Redesigning a nanobody against the toxin RelE

The target is the addiction module toxin RelE from Actinoplanes: MRLNSGVTRMNKQPDPTPATWTIEVCKTRAGREPFTTFLSSLNPYQRAIAATAIRTVLATRGHAVCETEWGKPLGKGLYEFRVRRTLAAICSEAGIEPPSGIPGGGRVLLRVFFVAYGDRIVLLLGGYNKGRDPSRFRQLREIRRARSILREFRRDQ

The starting nanobody is: QVQLQESGGGLVQAGGSLRLSCAASGNITINTEMGWYRQAPGKEREFVAGIDWPGIARYADSVKGRFTISRDNAKNTVYLQMNSLKPEDTAVYYCAVRRARSWTSPDYYIYWGQGTQVTVSS

Structure prediction before any mutation:
């Protein structure tokens, strides 16, 4: 019975809705992943909200999220994805069952920075928890950080 | 390439508990779900529980409320706490790592561990 070592490639049934954007996480030249660092700074509820919103809303619409309250263009191809919903609300809108057993709740205000490129690719550049630190100075700093990451990515293209 | 090392299986009486561990090495990313499948003699391998990098867990209906999956991202290790075990839980339990190119990729690879036997006596 040797089915327990090896690699199996699986083709998931695509979502029967319109084509989905591919979500990638930027890795800097130093090997860091700023978006992964951002997620690591969140509690389990906030991480679940961020992941669910990205997989259902951002992956479906790409930069078109900026036609709604979910997004804002920041210029020069940089976009901000804005998460202002509860996990239950996001799941209800997506037609999925919310996960149980995740502690916490309440209001979140998360910002995720991204660029759209290639053939329907969203590249996640980082984010921050605006609900924990709402200052304008923090917001400007985080935008500058995202622009720096984007410049490095474009040089490596 | 991912290598997996399971531990924690064994023999236990019905109603008892076991805790499985699986340490993964290699290229583990934010796009990686870690989890457990099981295969009883004469049956097909079935999903038991999985947990993605952000920490969202999912369970087969047959184990909900009795099993709890958790993940330590710093150690690339997944744990399965199995409580209220029944003879029907007897199987080889396989650690599995599901890795996609992206969170929305239709393609993914499953890397399998060697398996660990869990036997629940009545």
């Amino acid at each position: 019975m040797r089915l327990n070592s090896g690699v199996t490639r699986m083709n998931k049934q695509p979502d029967p809705t319109p084509a989905t954007w591919t979500i990638e996480v930027c890795k800097t030249r130093a090997g860091r992943e700023p978006f992964t660092t951002f997620l690591s700074s969140l509690n389990p509820y906030q991480r679940a909200i961020a992941a669910t919103a990205i997989r259902t809303v951002l992956a479906t619409r790409g930069h078109a999220v900026c036609e709604t309250e979910w997004g804002k263009p920041l210029g020069k191809g940089l976009y901000e994805f804005r998460v202002r919903r509860t996990l239950a609300a996001i799941c209800s809108e997506a037609g999925i069952e919310p996960p149980s057993g995740i502690p916490g709740g309440g209001r979140v205000l998360l910002r995720v920075f991204f660029v759209a490129y290639g053939d329907r690719i969203v590249l996640l550049l980082g984010g921050y928890n605006k609900g924990r630190d709402p200052s304008r100075f923090r917001q400007l700093r985080e935008i500058r950080r995202a622009r720096s990451i984007l410049r490095e990515f474009r040089r490596d293209q | 390439q991912v290598q997996l090392q399971e531990s924690g299986g064994g023999l236990v009486q019905a109603g008892g508990s076991l805790r499985l561990s699986c340490a993964a090495s290699g290229n583990i990313t934010i796009n990686t779900e870690m989890g457990w499948y099981r295969q009883a003699p004469g049956k097909e391998r079935e999903f038991v529980a999985g947990i993605d990098w952000p920490g969202i867990a999912r369970y087969a209906d047959s184990v909900k409320g009795r099993f709890t999956i958790s993940r330590d991202n710093a150690k690339n290790t997944v744990y399965l706490q199995m409580n209220s075990l029944k003879p029907e839980d007897t199987a080889v339990y396989y650690c599995a790592v599901r890795r996609a190119r992206s969170w929305t990729s239709p393609d993914y690879y499953i890397y399998w561990g060697q398996g660990t036997q869990v036997t629940v006596s009545s």

The site is a largely hydrophobic patch where target strand residues I23 and V25 meet helix residues F35, L39, A51, I54 and R55. Binder W103, in CDR3, lies across it, flanked by I30 of CDR1 and W53 of CDR2, while binder D52 forms a salt bridge with target R55. Binder residues from P106 to Q114 also pair, backbone to backbone, with the target's N-terminal segment. Numbering runs sequentially along each chain and follows no antibody scheme. All structures and outcomes here are model predictions, and experiments might show otherwise. Each round makes replacements in the parent, the best design so far.

Round 1 makes I30L/D107N/Y111F and is inferior by the score. Leucine at 30 keeps target F35 and L39 but loses V25, and neutral N107 gives up the salt bridge to target R9. F111 rests on target V7 as the tyrosine did, while binder P54 loses its packing against target R47. Any of these losses could contribute, and the starting design remains the parent.

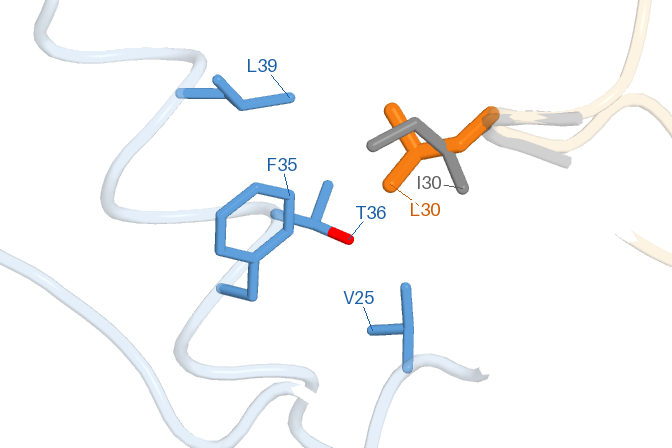
I30L near target V25, F35, T36 and L39, with the old side chain gray, the new one orange and target residues blue. Here and below, any dashes link polar atoms that lie close in one sampled model; the text counts only contacts that most of the models share.

Round 2, W103F/Y109S, is superior by the score and becomes the parent. The smaller ring at 103 keeps target I23, A51, I54 and R55 but leaves F35 and L39, and its backbone gains a hydrogen bond to I23. S109 abandons the tyrosine's contacts with target V7 and R9. The pose shifts, breaking the R9 salt bridge and backbone bonds to target T8 and M10. A better fit beside I23 may outweigh these losses.

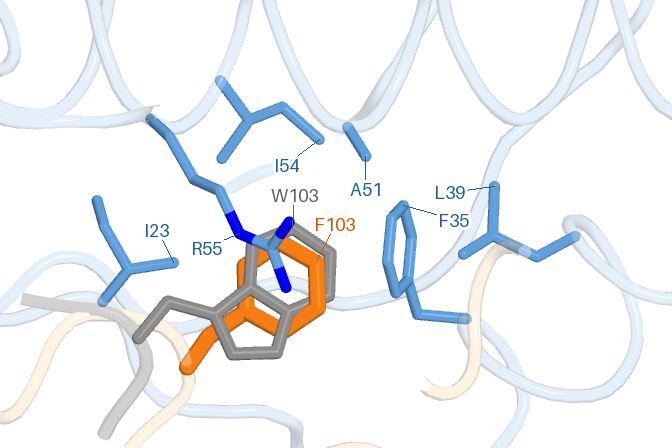
W103F among target I23, F35, L39, A51, I54 and R55.

Round 3 tries D52E/R98E/F103W, which is far inferior by the score. In the parent, D52 pairs with target R55, R98 lies against target L3, and F103 occupies the hydrophobic patch. The variant lengthens the first, reverses the charge of the second and enlarges the third. It has no reliable predicted placement, and the three effects cannot be separated.

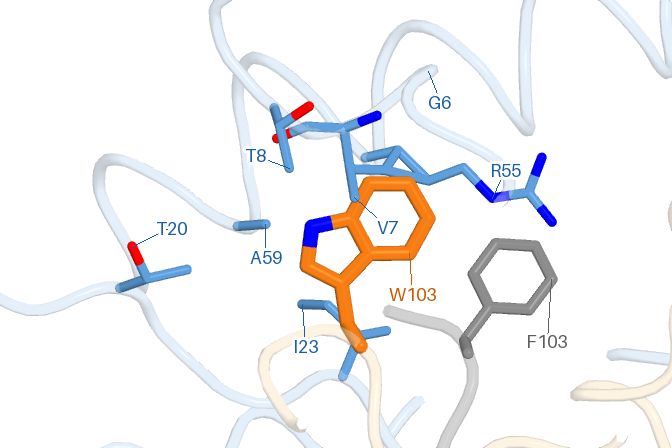
F103W, with the variant laid onto the parent's pose, near target T20, I23, R55 and A59.

With P54V/T104N/P106R, round 4 is superior by the score, and all three replacements carry forward. V54 retains target A51 but loses proline's backbone hydrogen bond to target R47. T104 bonded to the backbone of target I23, whereas N104 reaches both W21 and I23, as suits an amide able to donate and accept hydrogen bonds. P106 had no steady partner, but R106 forms a salt bridge with target D15. The pose also shifts, giving binder F103 contact with target F35 and a backbone bond to R55. The gain may be shared among these changes.

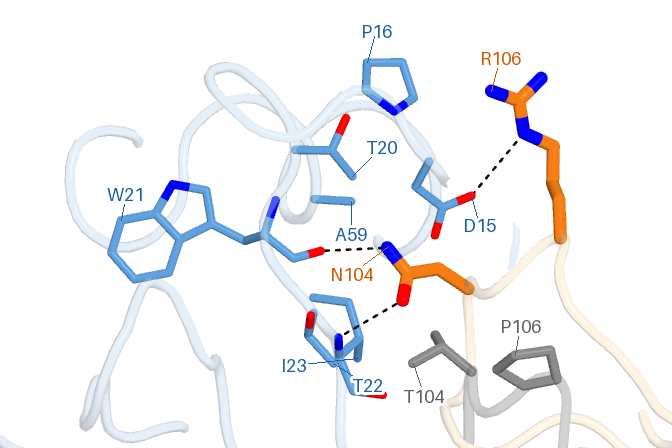
T104N/P106R beside target D15, P16, T20, W21, T22 and I23.

Round 5 introduces S102N/D107P/S109K and proves much inferior by the score. The original residues only graze the target: S102 at T22 and I23, D107 at N11, and S109 at V7. Such light contacts do not explain the result, and the variant cannot be placed with confidence. One possibility is that proline distorts CDR3.

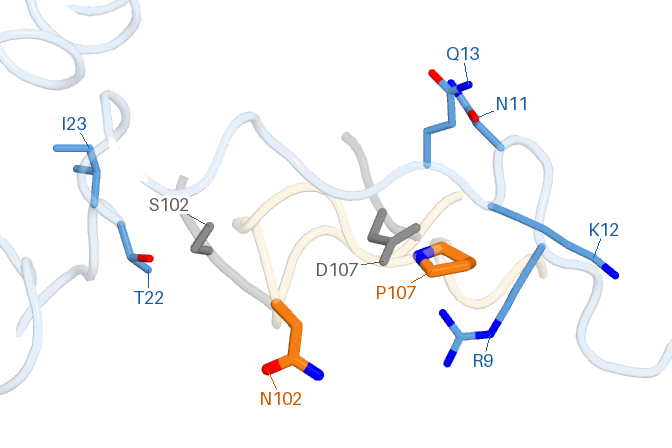
S102N/D107P, with the variant overlaid on the parent's pose, near target R9, N11, K12, T22 and I23.

I30M/Y108I, in round 6, is inferior by a wide margin. Binder I30 had nestled against target V25, F35 and T36, while Y108 brushed target R9 and M10. The new contacts are uncertain. Flexible methionine may fit less neatly than branched isoleucine, or the loop may need its aromatic residue.

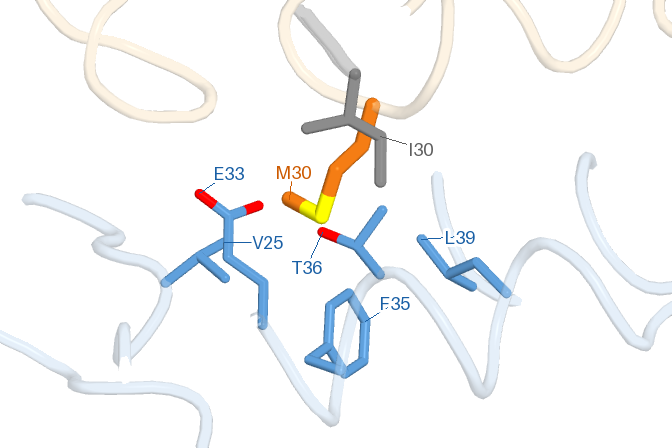
I30M beside target V25, E33, F35, T36 and L39.

Round 7 combines F103M/D107N/I110T, and the score ranks it far inferior. It removes the ring from the hydrophobic patch, neutralizes a residue near target N11, and puts a polar side chain where the backbone pairs with target T8. No dependable pose emerges. Loss of the ring is a plausible cause, though not an isolated one.

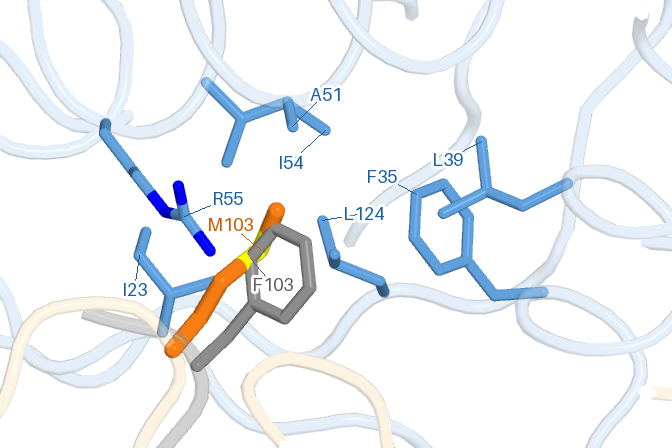
F103M among target I23, F35, L39, A51, I54, R55 and L124.

Round 8 makes the single replacement S109G, which is greatly inferior by the score. Serine only skims target V7, yet the glycine variant has no convincing pose. Since little contact is at stake, glycine's flexibility may be unsettling the stretch that pairs with the target's N-terminal segment.

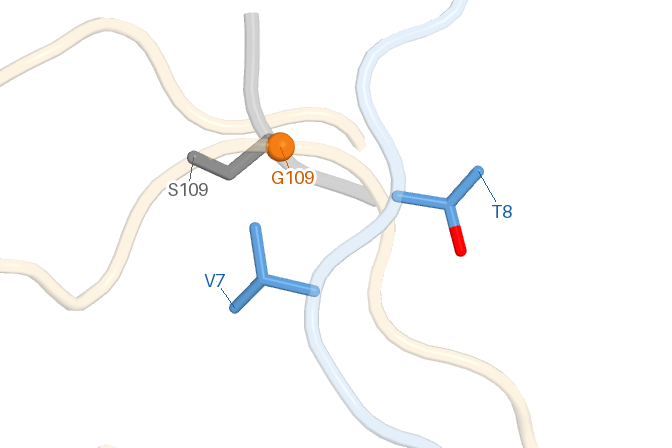
S109G, with the variant laid onto the parent's pose, near target V7 and T8.

In round 9, V54Y/N104F/S105T is far inferior by the score. A large ring replaces the valine against target A51, and another replaces the amide bonded to target W21 and I23. S105 had no steady partner. The new pose is unresolved, but phenylalanine's side chain cannot make those hydrogen bonds, and either ring might crowd the interface.

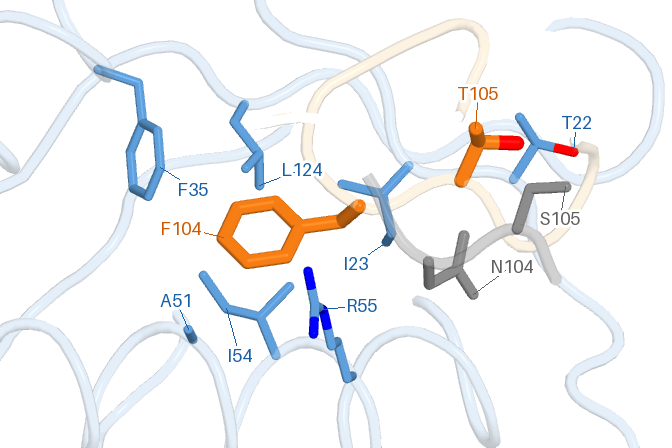
N104F/S105T with target T22, I23, F35, A51, I54 and R55.

Y111P alone makes round 10 much inferior by the score. Tyrosine had leaned on target V7, and the variant's placement is uncertain. Proline removes the aromatic ring and restricts the backbone, which probably suits this paired stretch poorly.

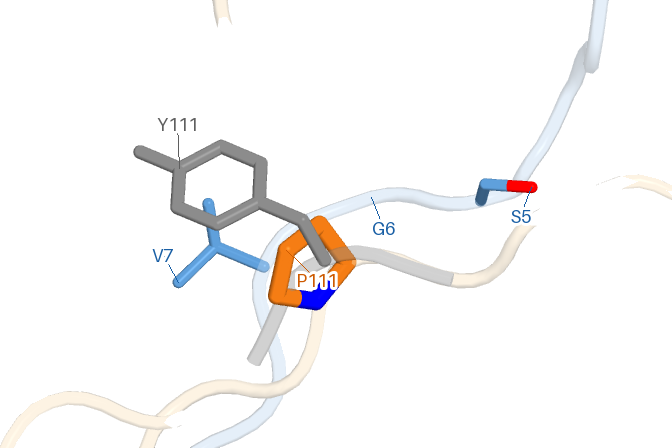
Y111P, with the variant overlaid on the parent's pose, beside target S5, G6 and V7.

Round 11 tests G55Q/S102Q, and the result is far inferior by the score. Binder G55 lightly touches target I102, as binder S102 does target T22 and I23. With no trustworthy pose for the variant, the cause is unclear. Glutamine may be too large, or CDR2 may need a backbone shape that glycine allows.

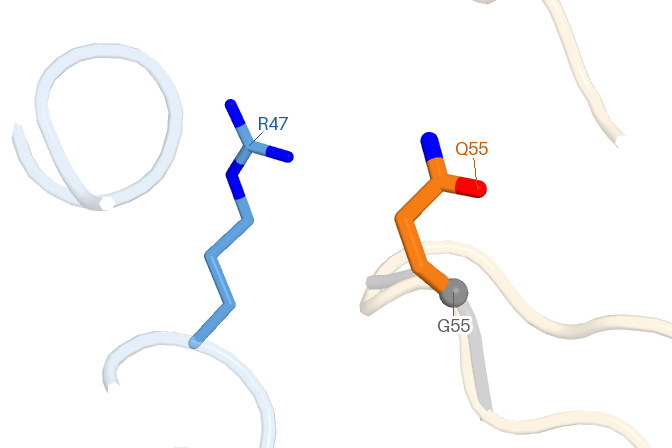
G55Q, with the variant laid onto the parent's pose, near target R47.

Round 12, I30Y/S102W/S105H, is greatly inferior by the score. The nanobody adopts a different pose, in which residue 30 leaves target V25, F35 and T36 for R47, A48 and A51, hydrogen bonding to R47. Residue 102 moves from target T22 and I23 to L39, and 105 still lacks a steady partner. The bulkier side chains may not fit the parent's arrangement, and new contacts alone do not make a better design.

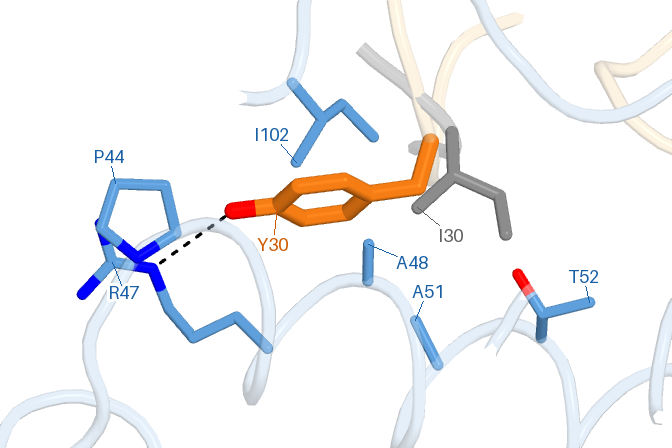
I30Y, with the parent laid onto the new pose, near target P44, R47, A48 and A51.

For N104M/Y108A, in round 13, the score is far inferior. Methionine cannot reproduce the amide's bonds to target W21 and I23, and alanine removes the ring near target R9 and M10. No pose is well supported, and either loss could be responsible.

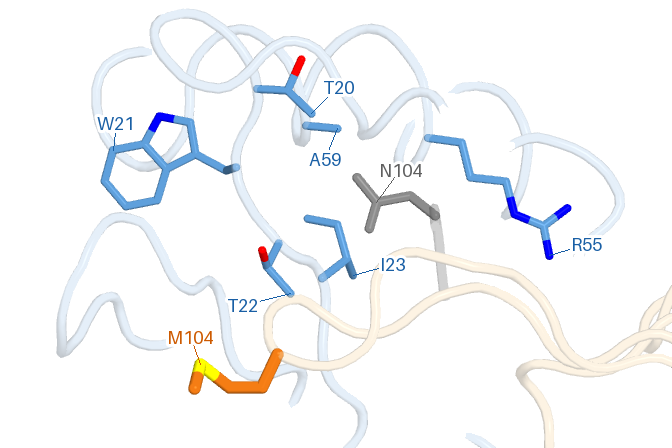
N104M, with the variant overlaid on the parent's pose, near target T20, W21, T22 and I23.

Round 14 makes A100S, which is superior by the score and becomes the parent. Neither alanine nor serine at binder position 100 holds a steady target contact. The pose shifts, however, and binder R106 gains packing against target T20 and T22 and a hydrogen bond to the T20 backbone. The benefit appears indirect, perhaps arising from the shape of CDR3.

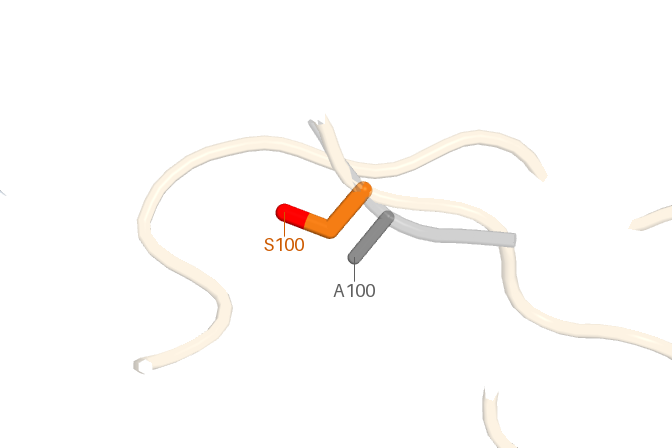
A100S, with no target residue close enough to be drawn.

Round 15 brings V54G/S105A and is inferior by a large margin. Glycine removes the side chain lying against target R47 and A51, while S105 has no steady target contact to lose. The variant cannot be placed reliably. Lost packing or a looser CDR2 could explain this, although S105 might also support its own loop.

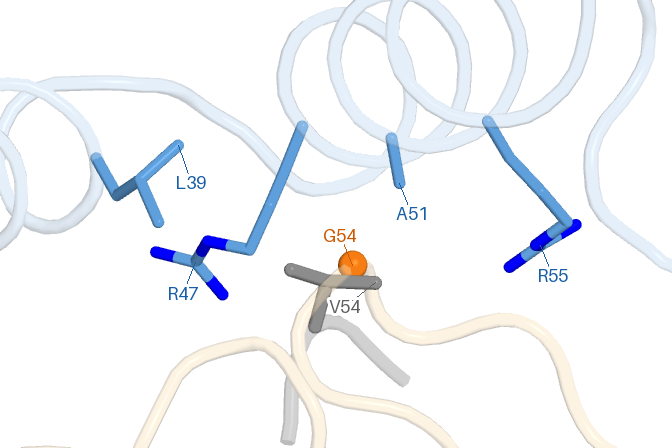
V54G near target L39, R47, A51 and R55.

In round 16, F103W by itself is inferior by the score. Tryptophan keeps most of phenylalanine's neighbors, but trades target V25 for L124 and loses the backbone bond to R55. As the pose shifts, binder Y108 and I110 gain packing on target M10, and I110 pairs with target T8. Binder R106 loses its bond to target T20 and its packing on T22. The larger ring seems to seat the loop less favorably, which suggests that W103F contributed in round 2.

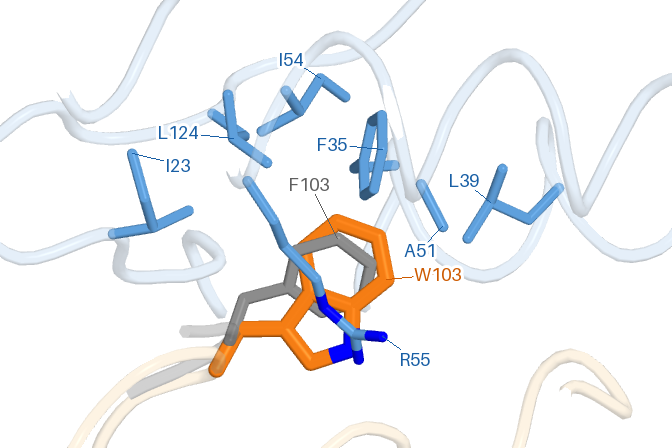
F103W among target I23, F35, L39, A51, I54, R55 and L124.

Round 17 makes W53K and is far inferior by the score. Tryptophan had covered target T36 and L39, and the variant has no reliable pose. A slender, charged lysine is probably a poor substitute for a broad ring on this surface.

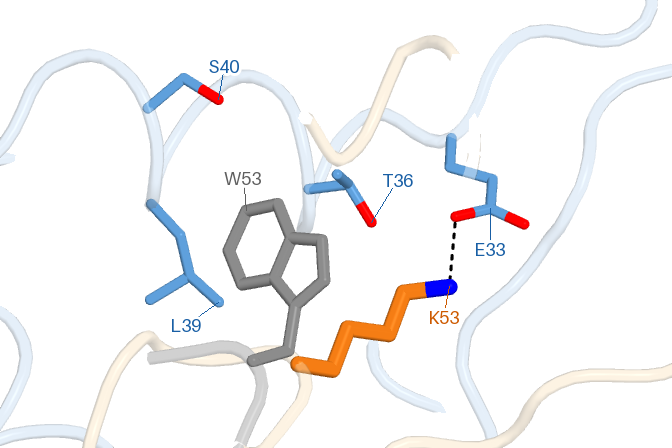
W53K, with the variant laid onto the parent's pose, near target E33, T36, L39 and S40.

The best design is that of round 14, which carries P54V/A100S/W103F/T104N/P106R/Y109S. It is far superior to the start by the score, and its interface is predicted with confidence.

Its sequence is: QVQLQESGGGLVQAGGSLRLSCAASGNITINTEMGWYRQAPGKEREFVAGIDWVGIARYADSVKGRFTISRDNAKNTVYLQMNSLKPEDTAVYYCAVRRSRSFNSRDYSIYWGQGTQVTVSS

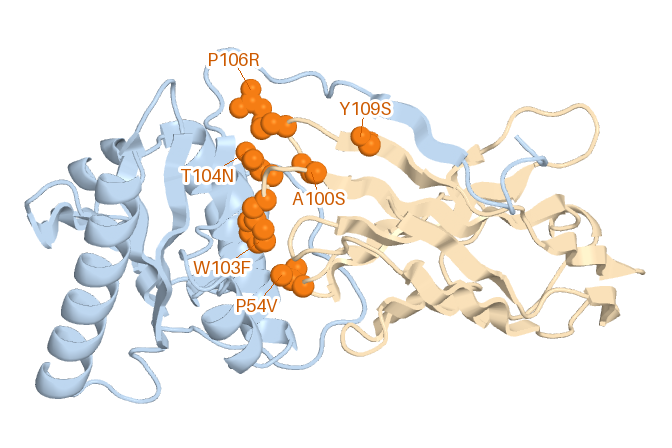
The whole final complex, with the target pale blue, the binder pale orange and side chains that differ from the start as orange spheres.

The predictions favor a binder that centers an aromatic ring at 103 on target I23, V25, F35, L39, A51, I54 and R55, with phenylalanine preferred to tryptophan. Hydrophobic binder residues surround it: I30 on target V25, F35 and T36, W53 on T36 and L39, V54 on R47 and A51, and I56 on A48 and P99. Polar binder residues secure the edges, with acidic D52 facing target R55, the N104 amide bonding to the backbone of target W21 and I23, and the long R106 side chain bonding to target T17, T20, W21 and T22. Binder I110 and W112 pair through their backbones with target M10 and T8, and serine is favored over alanine at 100 despite having no steady contact.

The clearest things to avoid, each tested alone, are lysine at binder position 53, glycine at 109 and proline at 111. Grouped replacements argue more tentatively against changing I30, removing the amide at 104, or enlarging residues 55 and 102.